Reading minibinder mutations against an HTH marR-type protein

The target is an HTH marR-type domain-containing protein.

Target sequence: MEHKKLQPIDLEVLLALNKQAYLPKTADEISKNLNIDYTYTLKIFKKLEAKGLCSQWVVNKKRERDKKDNYFKVAYLNNLGKDLCIYLKALKAAKNHKKDQL

Starting binder: SEREARRRIGRILVSLVPASVFGGPSPEEMIEGEEAVMKDPRTREPHLELAARLVSGLGPPEARREFREARREFLRAMRARQ

Computed backbone of the complex, before any changes:
Amino acid sequence: MEHKKLQPIDLEVLLALNKQAYLPKTADEISKNLNIDYTYTLKIFKKLEAKGLCSQWVVNKKRERDKKDNYFKVAYLNNLGKDLCIYLKALKAAKNHKKDQL
Amino acid sequence: SEREARRRIGRILVSLVPASVFGGPSPEEMIEGEEAVMKDPRTREPHLELAARLVSGLGPPEARREFREARREFLRAMRARQ
Repeated sequence: MEHKKLQPIDLEVLLALNKQAYLPKTADEISKNLNIDYTYTLKIFKKLEAKGLCSQWVVNKKRERDKKDNYFKVAYLNNLGKDLCIYLKALKAAKNHKKDQL
Repeated sequence: SEREARRRIGRILVSLVPASVFGGPSPEEMIEGEEAVMKDPRTREPHLELAARLVSGLGPPEARREFREARREFLRAMRARQ
């Protein structure tokens, strides 16, 4: 079975999901925050889920005005996804603060 | 050698995680960051435990074996300096 490699943009999405990580985030939010294509964001959610880094699902949130269905794709980091974020932040912090700061 | 063991751990983790996440670090720069985390006694042990979880979750079984070997080499080299 082949594993698709994580790309830098996949990790930026992961880190964006980690901001207030207790809240699932919509693909629309993530694509706007990172200024990337919405359909591409959906592909990234699928890749992150396939690698066990997040869960994704659809939420129906009826519009208040007319009660029509309004479907949103959301993603939420699991523990492995949160661990990867901790690792990335630790490496960045250590590089920025090597010897000169410690 | 201690440095070689630290770099081996870094290469394993870089192979699971692409190099450019932070707006420009090359794979070599990420290995340098890994080396810095491993030099600091306050961050070293939590980092090794975190790395083990990441290798187990993201990597094939072979990567876990290689990580254990590199970790043993690192700890052996650390003790030899004392």

Every structure and effect described here rests on a computed prediction of the interface, not on measurement.

1. Binder V21 sits in a loop and rests on target L11. True or false: with V21→L, the binder is predicted to bind less well than the starting design, our first baseline? False; it is predicted to bind about as well. The longer leucine leaves L11 and only grazes target P8, so that contact with L11 seems dispensable. The baseline stays.

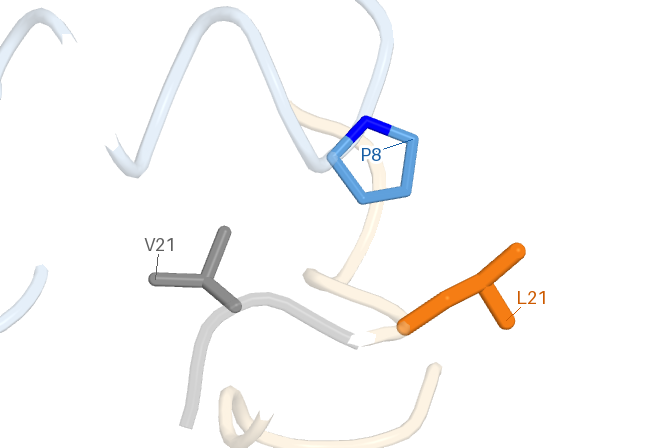
V21→L beside target P8, with the old binder laid onto the new pose, the old side chain gray, the new one orange and the target blue. Dashes in these pictures mark polar contacts in a single prediction; the discussion ignores those that don't recur across predictions.

2. In the same loop, binder P18 lies against target L6, Q7, P8 and L11. Is the P18→L mutant expected to bind less tightly than the baseline? No; predicted binding is roughly equal, and proline stays. Leucine merely brushes target K5, L6 and L11. Binder V17 replaces V21 against target L11, and binder V37 gains target A90, which may make up for the loss.

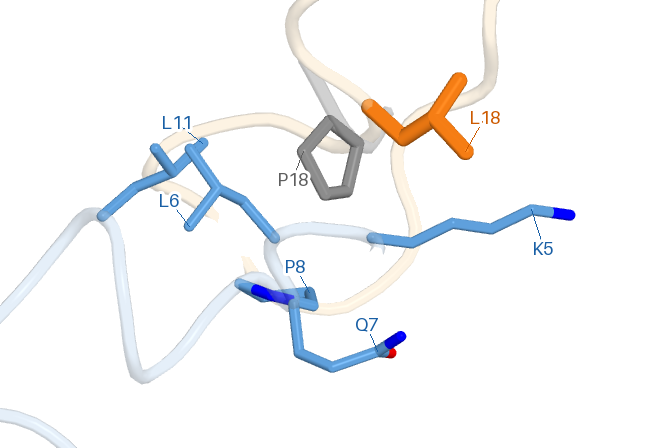
P18→L with target K5, L6, Q7, P8 and L11.

3. Binder L50, in helix 3, touches target D83, I86 and Y87. Would L50→R cost the binder some predicted binding? No; it is retained, though the mutation is not kept. Arginine holds all three contacts and adds a salt bridge to D83. Its long, flexible carbon stem probably stands in for leucine.

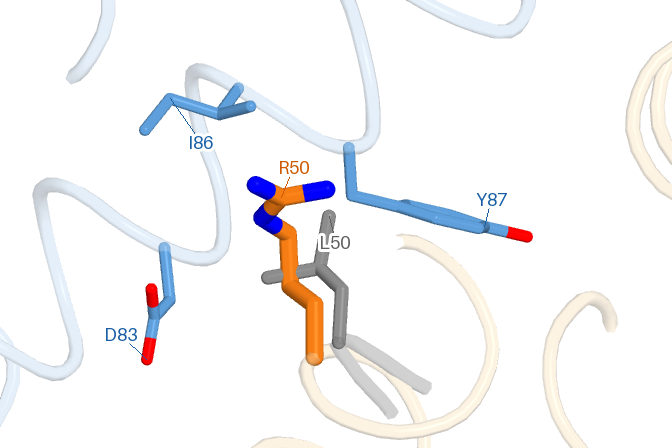
L50→R with target D83, I86 and Y87.

4. Binder F22, in the loop, lies on target L88 and K92, while binder L58, in helix 3, meets target L53 and L80. So if I introduce F22→L/L58→R, does predicted binding go down? Yes, it drops sharply, and the pair is rejected. The binder can no longer be placed reliably, so there are no new contacts to read. A charge between two target leucines is a plausible cause, but this mutant alone cannot separate the mutations.

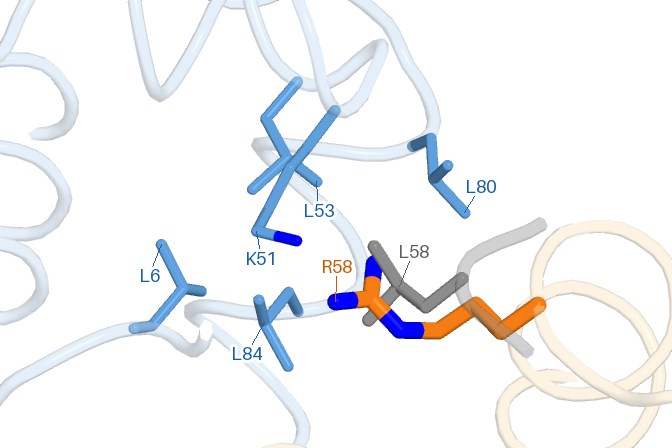
L58→R with target L6, K51, L53, L80 and L84.

5. The baseline still has F22 on target L88 and K92, and its A36, in helix 2, touches target A94. Should F22→L/A36→V go into an affinity-maturation round? It is optional; predicted binding seems unaffected, and the baseline stays. L22 keeps both partners and adds target L91. V36 touches target A94 and K98, and binder E32 gains a salt bridge to K98. Leucine at 22 looks tolerable here, which casts suspicion on L58→R in the previous mutant.

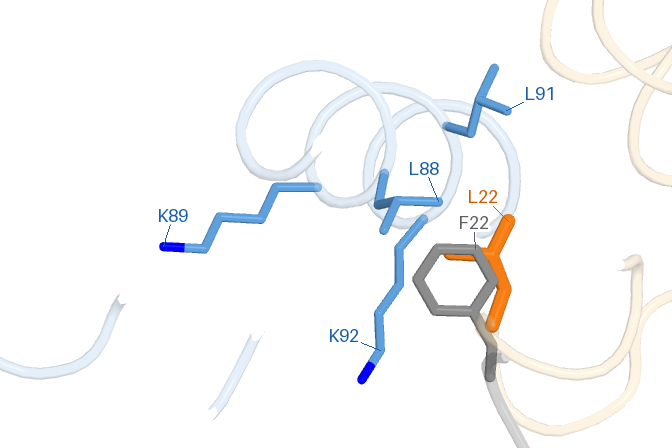
F22→L with target L88, K89, L91 and K92.

6. Binder G33, in helix 2, scarcely reaches target L91, A94 and K95. True or false: with G33→R, the binder is predicted to bind less well than the baseline? False; it is now predicted to bind better and becomes the baseline. Arginine lies along L91 and K95, and binder V17 and E34 both settle against target Y87. The added packing apparently outweighs having a positive charge near K95, and replacing glycine may also steady the helix.

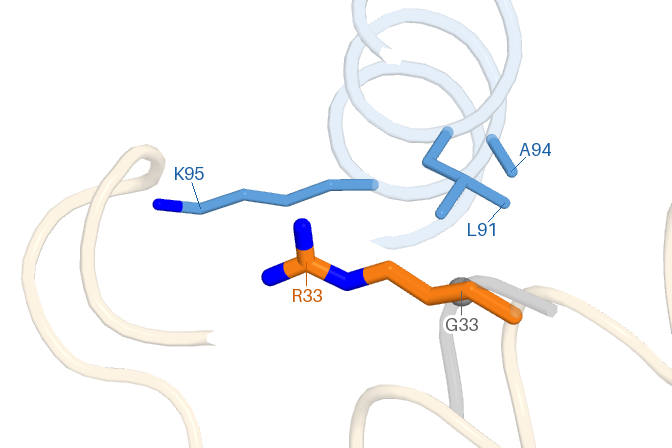
G33→R with target L91, A94 and K95.

7. Binder L13, in helix 1, rests on target Y87, while binder K39, in helix 2, has no lasting target contact. Is the L13→M/K39→R mutant expected to bind less tightly than the baseline? No; it is predicted to bind more tightly, and both mutations join G33→R in the baseline. M13 stays on Y87, R39 grazes target H97, and binder V17 leaves Y87. Flexible methionine may fit the ring better, but neither mutation can be credited alone.

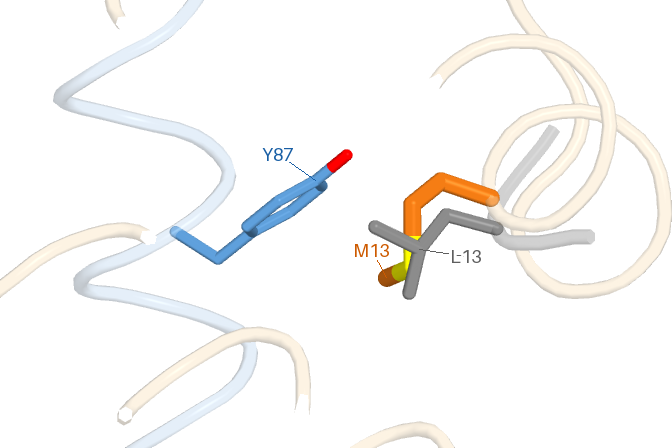
L13→M with target Y87.

8. In this baseline, binder A36 leans on target H97. Would A36→E cost some predicted binding? No; it is retained, and alanine stays. Glutamate lies against target A94 and K98 instead. An acid near a lysine might look attractive, but no salt bridge between them appears, and the exchange of contacts seems about even.

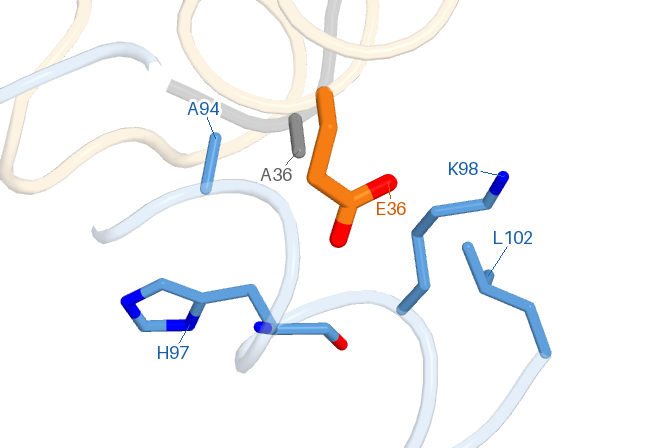
A36→E with target A94, H97, K98 and L102.

9. Binder S20, in the loop, touches target P8, and binder A36 is still on target H97. So if I introduce S20→I/A36→K, does predicted binding go down? No, it holds steady, and neither mutation is carried forward. I20 shifts to target L88, while K36 touches target A94 and H97, hydrogen bonding to H97 and to the A94 backbone. Binder V21 loses target L11 and binder F22 loses L88, so gains and losses may cancel.

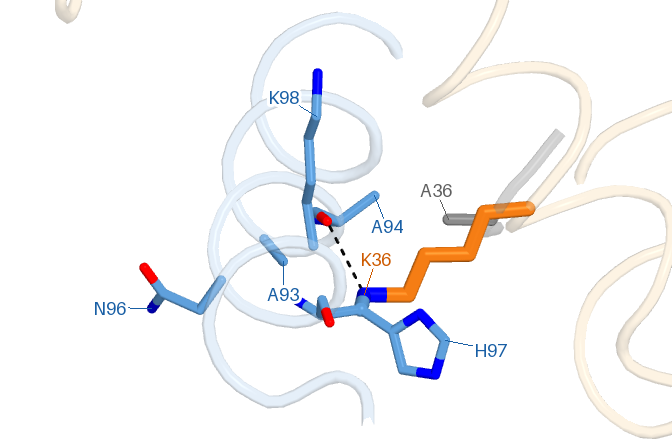
A36→K with target A93, A94, N96, H97 and K98.

10. Binder S15, in helix 1, makes only glancing contact with target K5. Should S15→N go into an affinity-maturation round? It is optional; computed binding seems unaffected, and serine stays. A backbone hydrogen bond forms between N15 and K5, while binder S20 loses target P8. Such a bond to a target loop may be worth little if water can serve equally well.

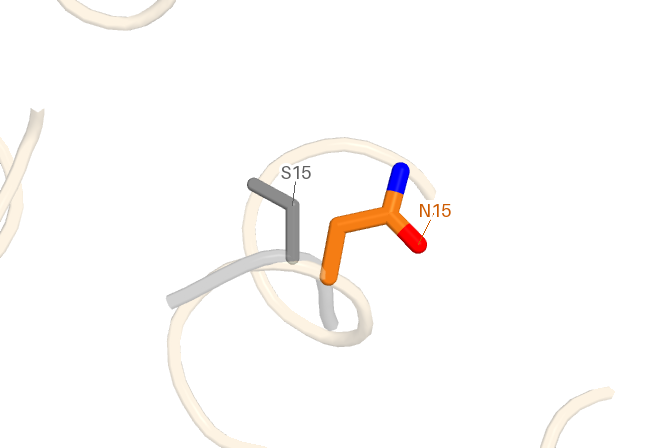
S15→N, with no target residue close enough to be drawn.

11. Binder L50 still spans target D83, I86 and Y87. True or false: with L50→H, the binder is no longer predicted to bind as well as the baseline? True; modelled binding is weaker, so leucine stays. Histidine hydrogen bonds to D83 and touches I86 but loses Y87, while binder H47 gains target L91. Arginine kept Y87 and was tolerated in an earlier baseline, so reaching that ring probably matters more than a polar bond to D83.

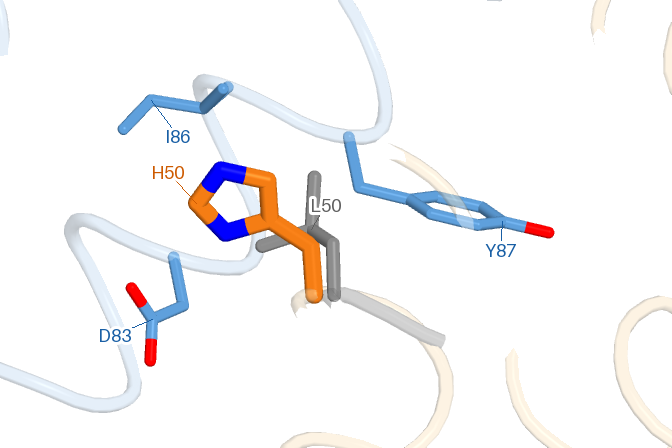
L50→H with target D83, I86 and Y87.

12. Binder A19, in the loop, has no consistent target partner, while binder L58 sits against target L53 and L80. Is the A19→V/L58→E mutant expected to bind less tightly than the baseline? Yes; predicted binding is far weaker, and the pair is dropped. No dependable bound arrangement emerges. Both mutants that put a charge at 58 fare badly, whichever its sign, suggesting that this patch needs a hydrophobic partner. Still, A19→V could contribute.

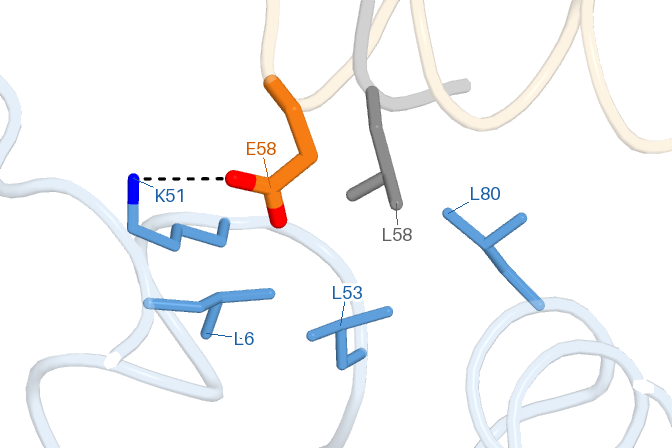
L58→E with target L6, K51, L53 and L80.

13. Binder E34, in helix 2, both lies against target Y87 and hydrogen bonds to it. Would E34→L cost some predicted binding? Yes; it falls, and glutamate stays. Leucine touches target Y87 and L91 but cannot make the hydrogen bond. Binder V17 regains Y87, yet binder R33 loses L91 and binder S20 loses target P8. The extra hydrophobic contact probably fails to repay the lost bond and disturbed packing.

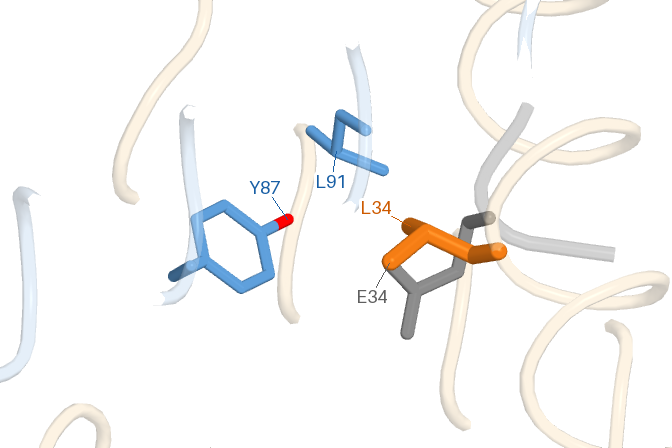
E34→L with target Y87 and L91.

14. Binder M13 rests on target Y87, and binder F22 on target L88 and K92. So if I introduce M13→V/F22→M, does predicted binding go down? Yes, it drops, and the baseline stays. V13 still touches Y87, but M22 abandons both partners for target E12, where it packs and makes a backbone hydrogen bond. That move may be costly, as may a short, branched valine in helix 1; their effects cannot be separated.

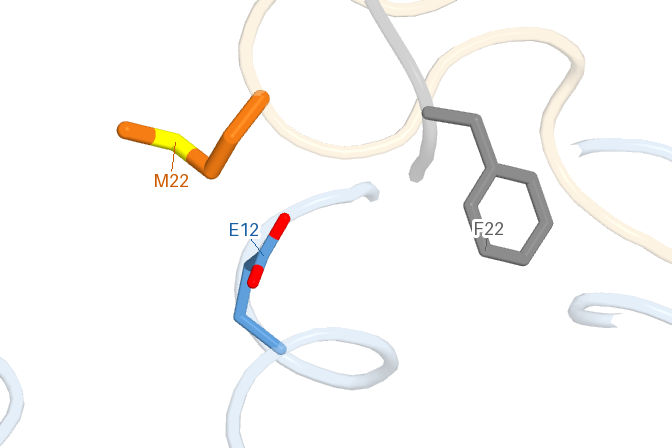
F22→M with target E12, the old binder laid onto the new pose.

15. Binder A36 remains against target H97. Should A36→N go into an affinity-maturation round? It is optional; predicted binding seems unchanged, and alanine stays. Asparagine trades the H97 contact for a hydrogen bond to the backbone of target K95. With valine, glutamate and lysine also tolerated, alone or in pairs, position 36 appears permissive.

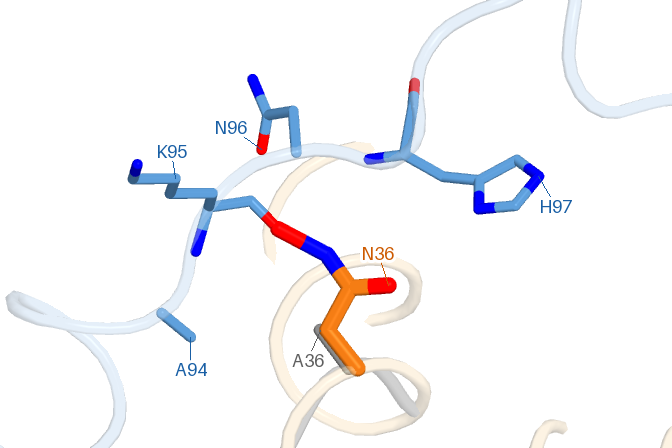
A36→N with target A94, K95, N96 and H97.

16. Binder L16, in helix 1, just brushes target L6, while binder R33 lies along target L91 and the similarly charged K95. True or false: with L16→K/R33→E, the binder is predicted to bind less well than the baseline? True; predicted binding is far weaker, and the pair is rejected. An acid might seem a better neighbor for K95, but the binder's placement becomes too uncertain for contacts to explain the result. Lost arginine packing, a new charge at 16, or both could be responsible.

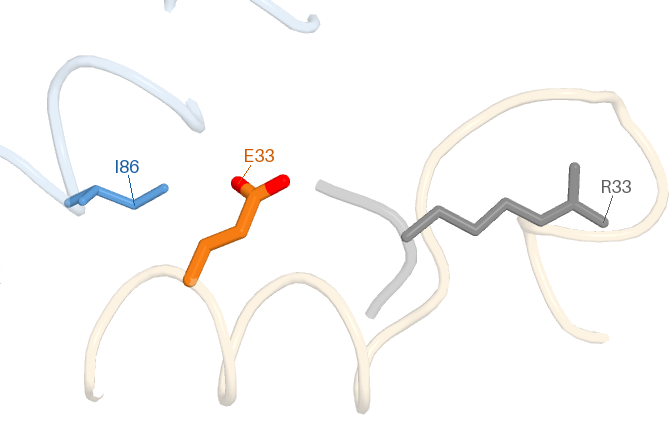
R33→E with target I86, the old binder laid onto the new pose.

The best design of the series is mutant 7, which carries L13→M/G33→R/K39→R. It ranks far above the start in predicted binding, and its interface is modelled with confidence.

Final binder: SEREARRRIGRIMVSLVPASVFGGPSPEEMIEREEAVMRDPRTREPHLELAARLVSGLGPPEARREFREARREFLRAMRARQ

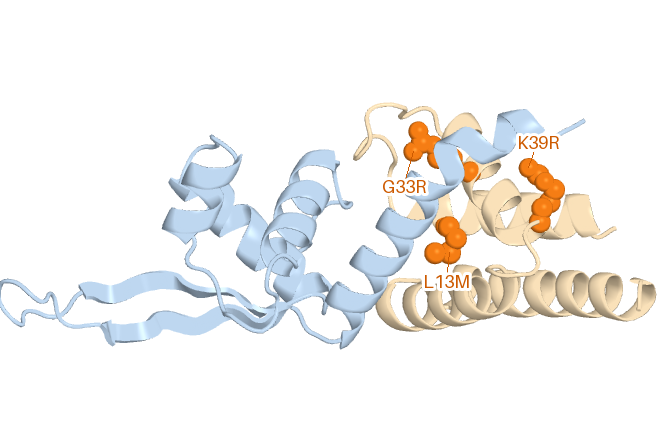
The whole final complex, with the target pale blue, the binder pale orange and the side chains that differ from the start as orange spheres.

What does this target want from a binder? The predictions favor surrounding target Y87 with side chains from all three binder helices: M13, E34, H47, L50 and L54. At 34 they prefer hydrogen-bonding glutamate to leucine, and at 50 a side chain that reaches the ring, as leucine and arginine do. At 33 they prefer arginine to glycine, probably for its packing along target L91 and K95. Methionine at 13 and arginine at 39 are favored as a pair.

Around this center, the predictions appear to favor hydrophobic residues at binder 58, against target L53 and L80, and at binder 22, where phenylalanine or leucine covers target L88 and K92. Salt bridges from binder R53 to target D83 and from binder E32 to target K98 are also present, though neither binder residue is mutated here. Binder positions 15, 18, 20, 21 and 36 accept the changes tried without predicted gain.

The predictions argue against histidine at 50 and leucine at 34. With less certainty, because the evidence comes from paired mutations, they also argue against either charge at 58, and against the combinations M13→V/F22→M and L16→K/R33→E.